The starting design is a helical minibinder of 74 residues. It lies with its first and third helices against a surface made mostly of loops on its target, a NeuD-family sugar O-acyltransferase from Bacillota.

Target: MIDIIVIGAGGHASVIIDCIELMIKQGENIQIKGILDDRKDKSEFMGYKVLDKIGNIYLYNDENTKFVIAIGDNKLRMNIANKFKNINYYTIIHPSSIIGKNVHIGYGSMVMANAVINSNTIIGNHVIINSGAIIEHDNIINDFVHISPSATLCGGVKIGYMTHVGASATIIPSIKIGSESIVGAGSVVTKNIKSRTVNVGVPSKPIKDIL

Starting binder: SDDDDDDDFDDRLAYQESQREFYKAAIERLAERDGGDFEELIRVFEQFLKETGDYDEAFDRFLDWYRKQQRKRQ

The predicted pose of the binder on its target:
């Protein structure tokens, strides 16, 4: 029996809790022990106790406990993961997702309902592959990336560290997207995207730099 | 949730640790998939990293080299 502690008590946390409850119902030997959150300390969230503030994580870090940082914002998720060392993270894979052969998914990553991840794709740590996203074959998705709902990444796409791909964006084959960039919702990406830029539209164009 | 967004030195160290682990895992997956020598592949990647000083550029060069090696094996 693995005890799961969910970090965060916002919208993504509610989706993660729904996912874990379904995993339990379908026979996975896990349970939700509680939540760590700085804003809802000592309250309840979705019927689970908010045990403590996030800064007290080491009081809960034992052999049978694993964590998931259920926070949609990439920078906040990254900051928590880096601040607290030697934490064991659980990889969340929604039962309705379809995972191809030779797929690697790093620790702390979250693959949500109806996502498709096709063969030979490498997913890093603390990545969100959100609801209905389609990740074709031979993708390389770096750490702390967020692929928003219904985004489609064609074959051979690379996504850099901490980049956010917006909902329903489409990325054509073999595109490289740099680190810490934003692809706007509904965009169609037809050319490589540099790091630290915001890109929107059909076809997607850079509209500003991120400093 | 402590937000340390103003500490650029800690962010740089976090990035480098993340990238070292990520690309090591990526190369391990390639070696497992294709039956290659992980330690040799890591040494080649590390040489590109030394030459470029940049993880993304090093990995792009590594992949270009790696694809050529796979074509020779076929």
């Amino acid at each position: 029996m693995i005890d799961i502690i969910v970090i965060g008590a916002g919208g993504h946390a509610s989706v993660i809790i729904d996912c874990i409850e379904l995993m339990i119902k379908q026979g996975e030997n896990i349970q939700i022990k509680g939540i760590l959150d700085d804003r809802k300390d000592k309250s309840e969230f979705m019927g689970y106790k908010v045990l403590d503030k996030i800064g007290n994580i080491y009081l809960y870090n034992d052999e049978n406990t694993k964590f998931v940082i259920a926070i949609g914002d990439n920078k906040l998720r990254m900051n928590i993961a880096n601040k607290f060392k030697n934490i064991n993270y659980y990889t969340i894979i929604h039962p309705s997702s379809i995972i191809g052969k030779n797929v690697h998914i790093g620790y702390g990553s979250m693959v949500m309902a109806n996502a498709v991840i096709n063969s030979n794709t490498i997913i890093g740590n603390h990545v969100i592959i959100n609801s209905g996203a389609i990740i074709e074959h031979d993708n390389i998705i770096n750490d702390f990336v967020h692929i928003s709902p219904s985004a489609t990444l064609c074959g051979g796409v690379k996504i850099g560290y901490m980049t956010h791909v917006g909902a329903s964006a489409t990325i054509i084959p073999s595109i490289k997207i740099g680190s810490e960039s934003i692809v706007g919702a509904g965009s169609v990406v037809t050319k490589n995207i540099k790091s630290r830029t915001v890109n929107v539209g059909v076809p997607s164009k850079p509209i500003k730099d991120i400093l | 949730s402590d937000d340390d967004d103003d500490d650029d030195f800690d962010d740089r160290l976090a990035y480098q640790e993340s990238q070292r682990e990520f690309y090591k895992a990526a190369i391990e997956r390639l070696a497992e998939r294709d039956g290659g020598d992980f330690e040799e592949l890591i040494r080649v990647f590390e040489q590109f990293l030394k030459e470029t000083g940049d993880y993304d550029e090093a990995f792009d060069r590594f992949l270009d080299w790696y694809r050529k090696q796979q074509r020779k094996r076929q």

On binder helix 1, F22 nestles against target I122, G124 and the stretch from I140 to D143, while Q19 and Y23 hydrogen-bond to target N142. From helix 3, F59 rests on target I140 and D60 forms a salt bridge with target K176.

All structures and binding changes here are a model's predictions, not measurements. Each variant is built on the best design so far, called the reference, and compared with it. Mutations are always in the binder.

Binder E21 hydrogen-bonds to and rests on target Y107, and R29 lies against target H104. Might the E21M, R29T variant be expected to bind more poorly?

Prediction: No, it should bind better, and it becomes the reference. M21 keeps Y107 without the hydrogen bond, and T29 keeps H104. Uncharged side chains may suit these aromatic neighbours, though neither mutation is tested alone.

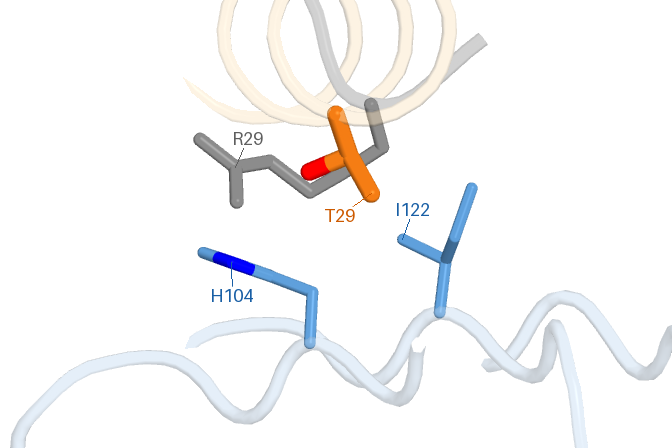
R29T near target H104 and I122, with the old side chain gray, the new one orange and target residues blue. Throughout, dashed lines are the polar contacts of just the one model drawn; only those that persist from model to model count as bonds in the text.

Binder D4 has no lasting hold on the target, while T29 touches target H104. Is D4L with T29K an upgrade?

Prediction: No, a computed downgrade. L4 finds no partner and K29 still touches H104, so the contacts leave the loss unexplained.

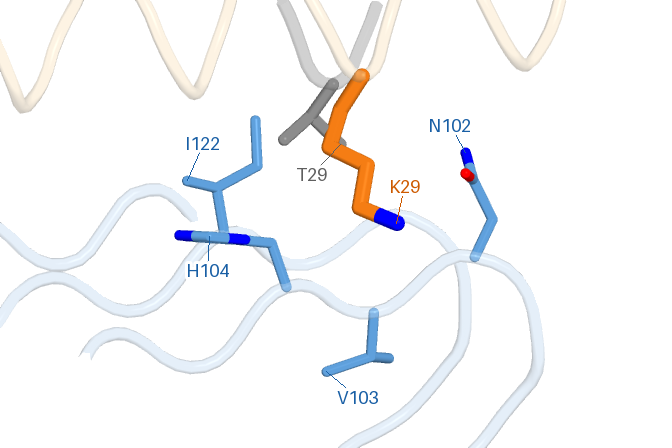
T29K near target N102, V103, H104 and I122.

Binder S18 hydrogen-bonds to target D143 and touches Y161, and T29 still sits on target H104. Should we expect S18R with T29K to boost binding?

Prediction: Yes, a boost is likely, and both mutations join the reference. R18 hydrogen-bonds to target N82 and lies against F144 and Y161, while K29 spans target H104 and I122. Binder D56 gains a salt bridge to target K158, although M21 leaves target Y107. Arginine's long chain and flat tip plausibly suit the aromatic patch, but the credit belongs to the pair.

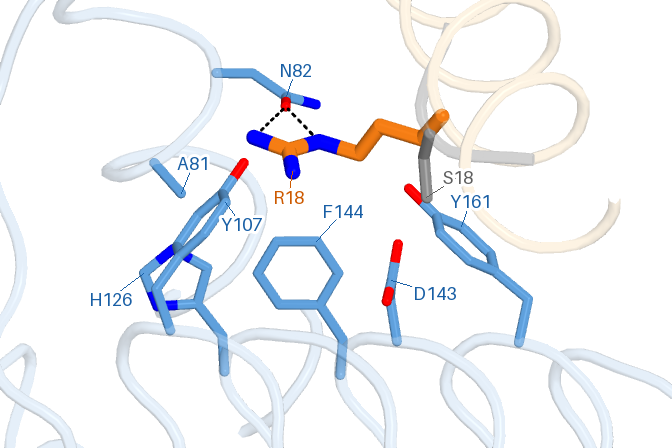
S18R among target N82, D143, F144 and Y161.

Binder A14 sits against target N82, and A26 against target I122. Might the A14M, A26E variant bind more poorly?

Prediction: Yes, far poorer binding is expected. The binder shifts, M14 loses steady contact, and R18 lets go of target N82 and F144. E26 still meets I122. Larger side chains may crowd these sites, and a carboxylate is a poor partner for isoleucine.

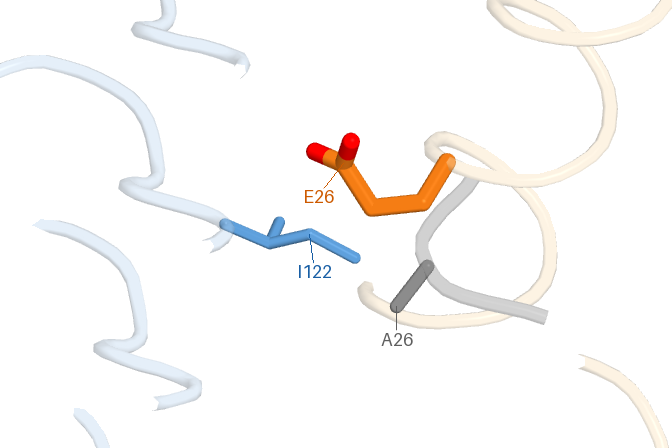
A26E beside target I122.

Binder Q19 hydrogen-bonds to target N142 and touches Y161, while F22 covers target G124 and I140 to N142. Is Q19F with F22S an upgrade?

Prediction: No, a large predicted downgrade. The model can no longer place the binder reliably. Losing a central ring along with a hydrogen-bonding amide probably removes too much of the interface.

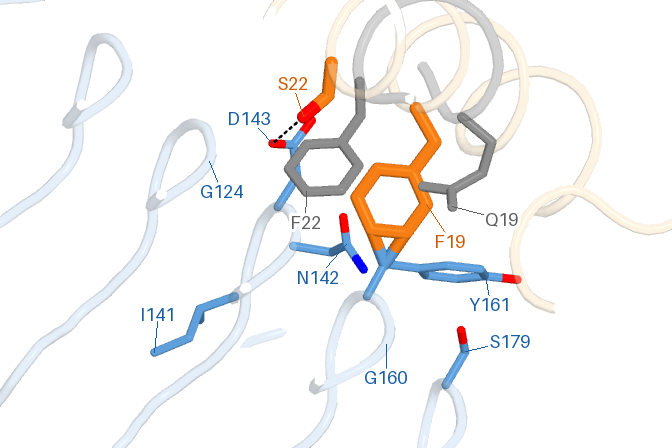
Q19F and F22S near target G124, I141, N142 and Y161.

Binder A14 touches target N82, and F59 lies on target I140 and K158. Should we expect A14L with F59L to boost binding?

Prediction: No, expect a steep decline. L14 keeps N82, but L59 reaches only I140, and binder D56 loses its links to target K158 and S195. The ring at 59 may help seat helix 3, though added bulk at 14 could also be costly.

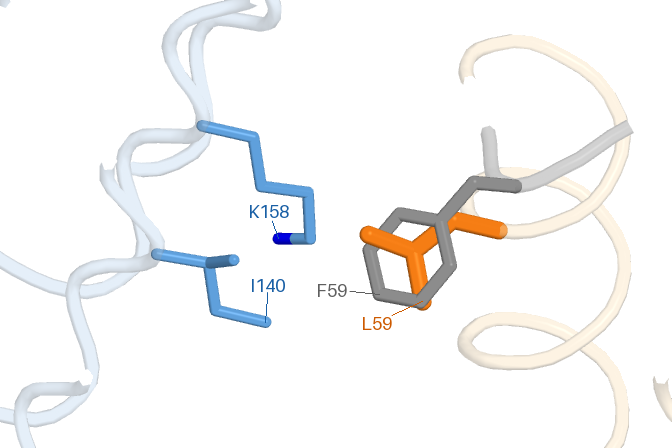
F59L beside target I140 and K158.

Binder R18 engages target N82, F144 and Y161, and K29 lies across target H104 and I122. Might R18S with K29Q weaken binding?

Prediction: Yes, weaker binding is expected. S18 returns to target D143 and gives up the aromatic patch. Q29 keeps H104 and hydrogen-bonds to the backbone of target N102, but loses I122. These hydrogen bonds seem not to repay the lost packing.

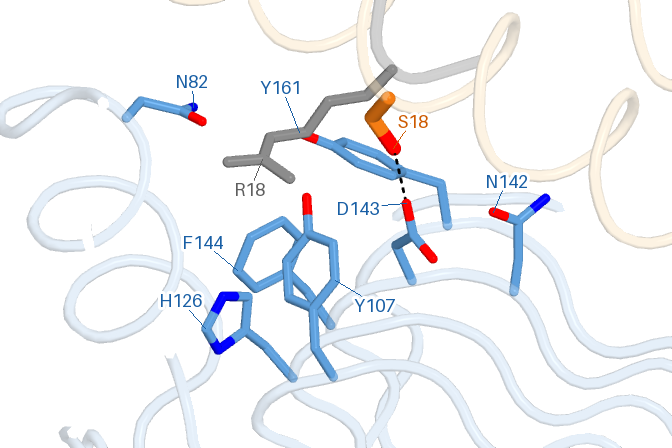
R18S among target N82, D143, F144 and Y161.

Binder Y15 rests on target Y161, and R67 hydrogen-bonds to the backbone of target D138 and G156. Is Y15W with R67N an upgrade?

Prediction: No, a modelled downgrade. W15 spreads over target D143, F144 and Y161, while binder R18 loses N82 and F144, and N67 has no steady partner. The broader ring apparently brings no net benefit, but either mutation could cause the loss.

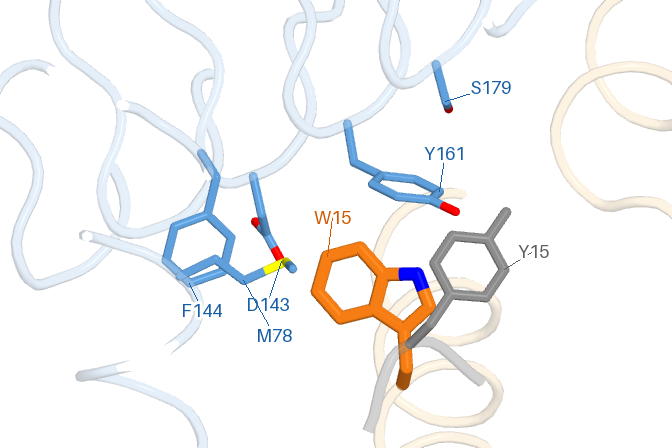
Y15W near target D143, F144 and Y161.

Binder D11 only grazes target K75 and N79, while R33 touches target N120 and forms a salt bridge with D138. Should we expect D11N with R33K to boost binding?

Prediction: No, expect little change, so the reference stands. N11 touches target M78 and hydrogen-bonds to N79 and N82, and K33 preserves the arginine's contacts. Any gain may be offset as binder A26 and K29 slip off target I122 and H104, respectively.

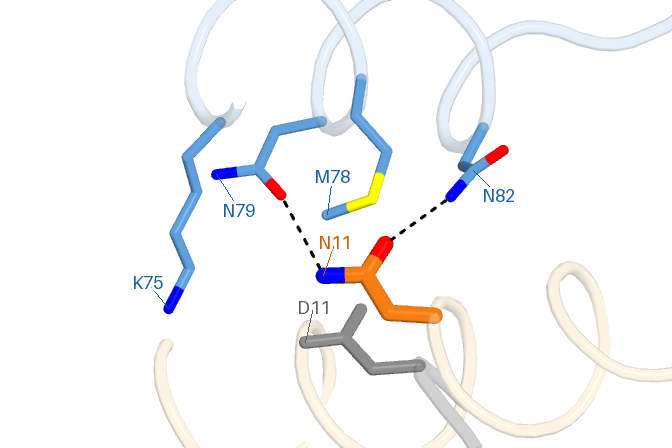
D11N near target K75, M78, N79 and N82.

Neither binder E28 on helix 1 nor I42 on helix 2 consistently meets the target. Might the E28K, I42L variant bind more poorly?

Prediction: No, computed binding is similar, and the reference stays. The new side chains also lack target partners, which probably explains why even a charge reversal is tolerated.

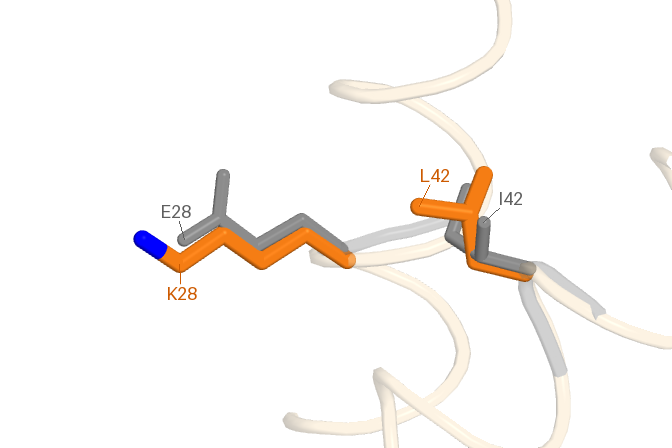
E28K and I42L, with no target residue close enough to draw.

Binder Y15 leans on target Y161, and R67 holds the target backbone at D138 and G156. Is Y15F with R67A an upgrade?

Prediction: No, more of a sidegrade in the model, and it is not kept. F15 retains Y161, A67 loses contact, and binder R18 trades target N82 and F144 for a salt bridge with D143. The tyrosine hydroxyl and the R67 hydrogen bonds thus look dispensable, at least in this combination.

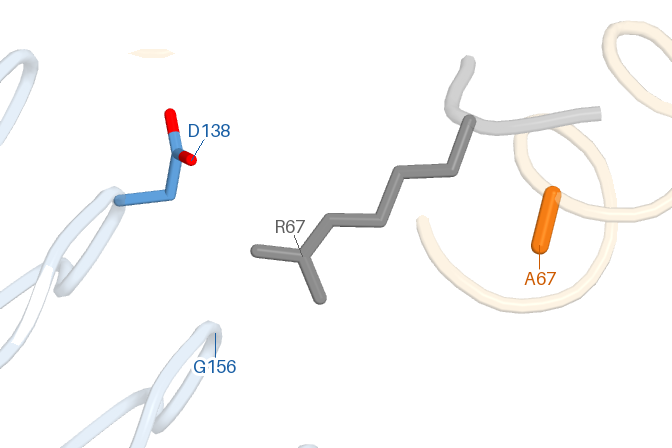
R67A near target D138 and G156.

Binder A26 meets target I122, and F59 meets target I140 and K158. Should we expect A26M with F59Q to boost binding?

Prediction: No, expect a sharp decline, with no dependable bound arrangement. Methionine may be too long for its space, and polar glutamine may be a poor cover for I140.

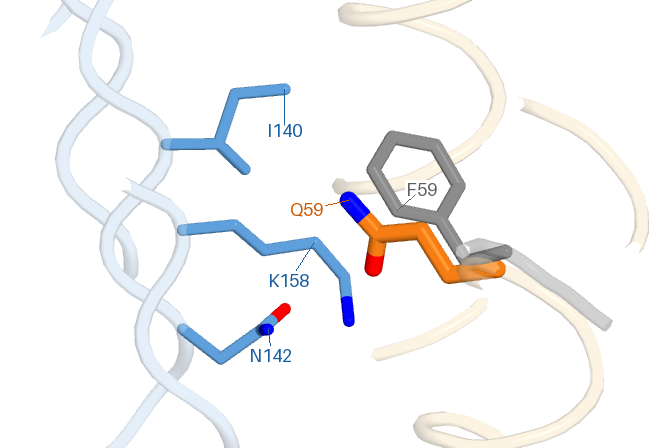
F59Q near target I140, N142 and K158.

Binder Q19 hydrogen-bonds to target N142 and touches Y161, while D64 forms a salt bridge with target K176. Might the Q19S, D64E variant bind more poorly?

Prediction: Yes, poorer binding is expected. S19 merely brushes N142 and Y161, and E64 loses the bridge despite keeping its charge. Length may matter at both sites, with serine too short and glutamate placing its charge differently.

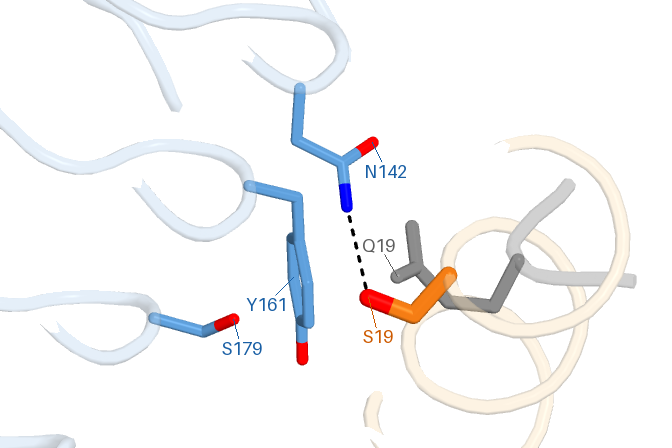
Q19S near target N142, Y161 and S179.

Binder F22 covers target G124 and I140 to N142, and R67 donates hydrogen bonds to the target backbone. Is F22L with R67E an upgrade?

Prediction: No, a severe predicted downgrade, and the binder's placement becomes uncertain. Since R67 was removed earlier without a net cost, suspicion falls on the lost ring, although a new negative charge near target D138 could also hurt.

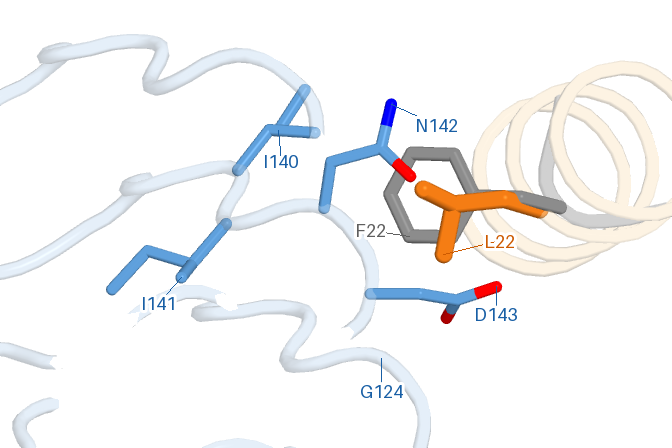
F22L, overlaid on the reference's pose, with target G124 and I140 to D143.

Binder A26 touches target I122, and D64 pairs with target K176. Should we expect A26F with D64Y to boost binding?

Prediction: No, expect a large decline. The model finds no convincing way to seat this variant. A ring at 26 may wedge the surfaces apart, while tyrosine at 64 cannot supply the salt bridge.

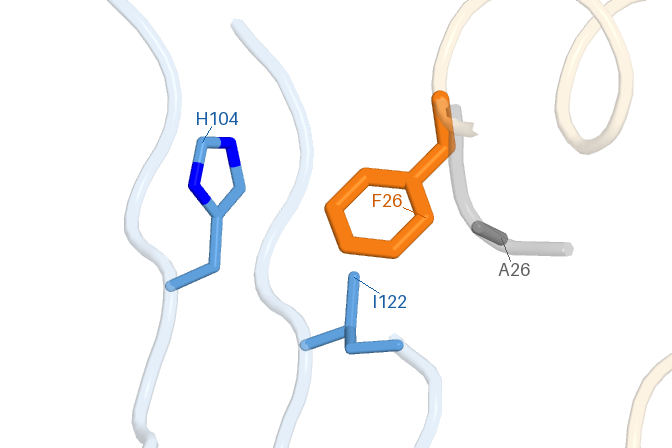
A26F near target H104 and I122.

Binder K29 lies across target H104 and I122, and R67 reaches the backbone of target D138 and G156. Might K29M with R67Y weaken binding?

Prediction: Yes, weaker binding is expected. M29 keeps the same partners, while Y67 has no stable one. Because A67 also lost those contacts, their absence alone is an incomplete explanation. The missing charge at 29 or the ring at 67 may matter.

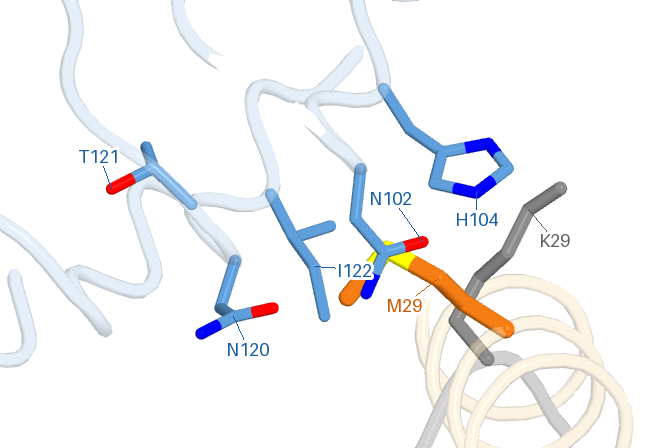
K29M near target N102, H104, N120 and I122.

Binder A25 makes no regular contact, and its neighbour A26 touches target I122. Is A25L with A26V an upgrade?

Prediction: Yes, a predicted upgrade, and this variant becomes the reference. L25 reaches target H104, and V26 touches target I140 as well as I122. Together they seem to fill spare room with nonpolar surface, valine perhaps fitting where longer side chains do not.

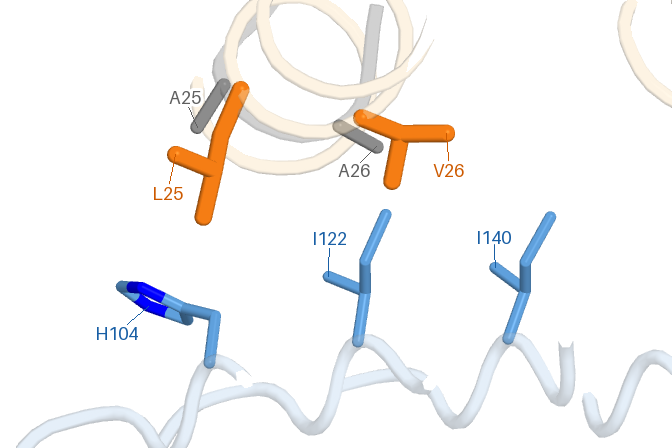
A26V and A25L with target H104, I122 and I140.

Binder F22 still sits on target G124 and I140 to N142, and F59 on target I140 and K158. Should we expect F22Q with F59W to boost binding?

Prediction: No, expect a steep decline, with no trustworthy model of the complex. Glutamine probably cannot replace the flat nonpolar ring, and tryptophan may be too large for its site.

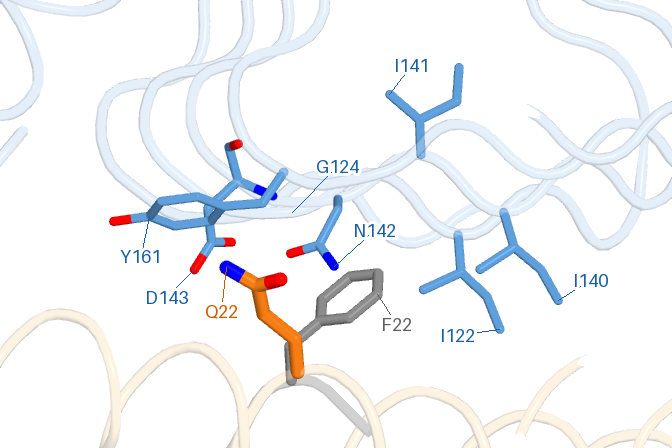
F22Q, overlaid on the reference's pose, with target I122, G124 and I140 to D143.

The best design is therefore the A25L, A26V variant, which carries S18R, E21M, A25L, A26V and R29K relative to the start. It is predicted to bind far better than the starting design, and its interface is modelled with confidence.

Final binder: SDDDDDDDFDDRLAYQERQRMFYKLVIEKLAERDGGDFEELIRVFEQFLKETGDYDEAFDRFLDWYRKQQRKRQ

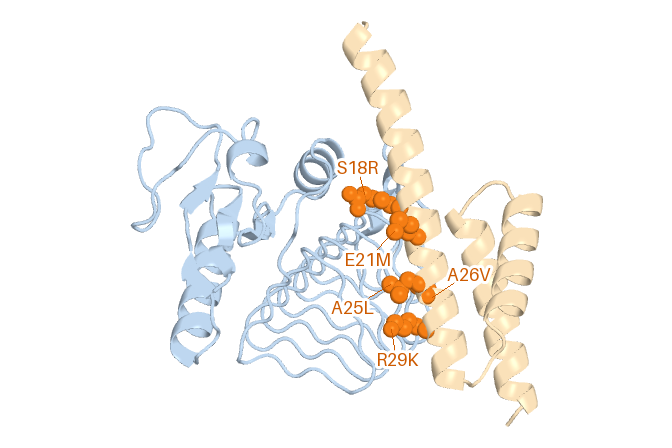
The final complex, with the target pale blue, the binder pale orange and side chains that differ from the start as orange spheres.

What does this target want from a binder? The predictions favor a nonpolar centre, with binder F22 over target G124 and I140 to N142, F59 on target I140 and K158, and a compact valine at 26 against target I122 and I140. Beside it, they favor leucine at 25 and lysine at 29 against target H104.

Around that centre, they favor polar side chains with suitable reach: arginine at 18 for target N82, F144 and Y161, and glutamine at 19 for target N142. The best design also keeps a positive charge at 33 for target D138, and aspartates at 56, 60 and 64 facing target K158 and K176.

The predictions argue against replacing either central phenylalanine, putting long or bulky residues at 14 or 26, or shortening 18 or 19 to serine. Since mutations always come in pairs here, each of these single-position preferences remains an inference.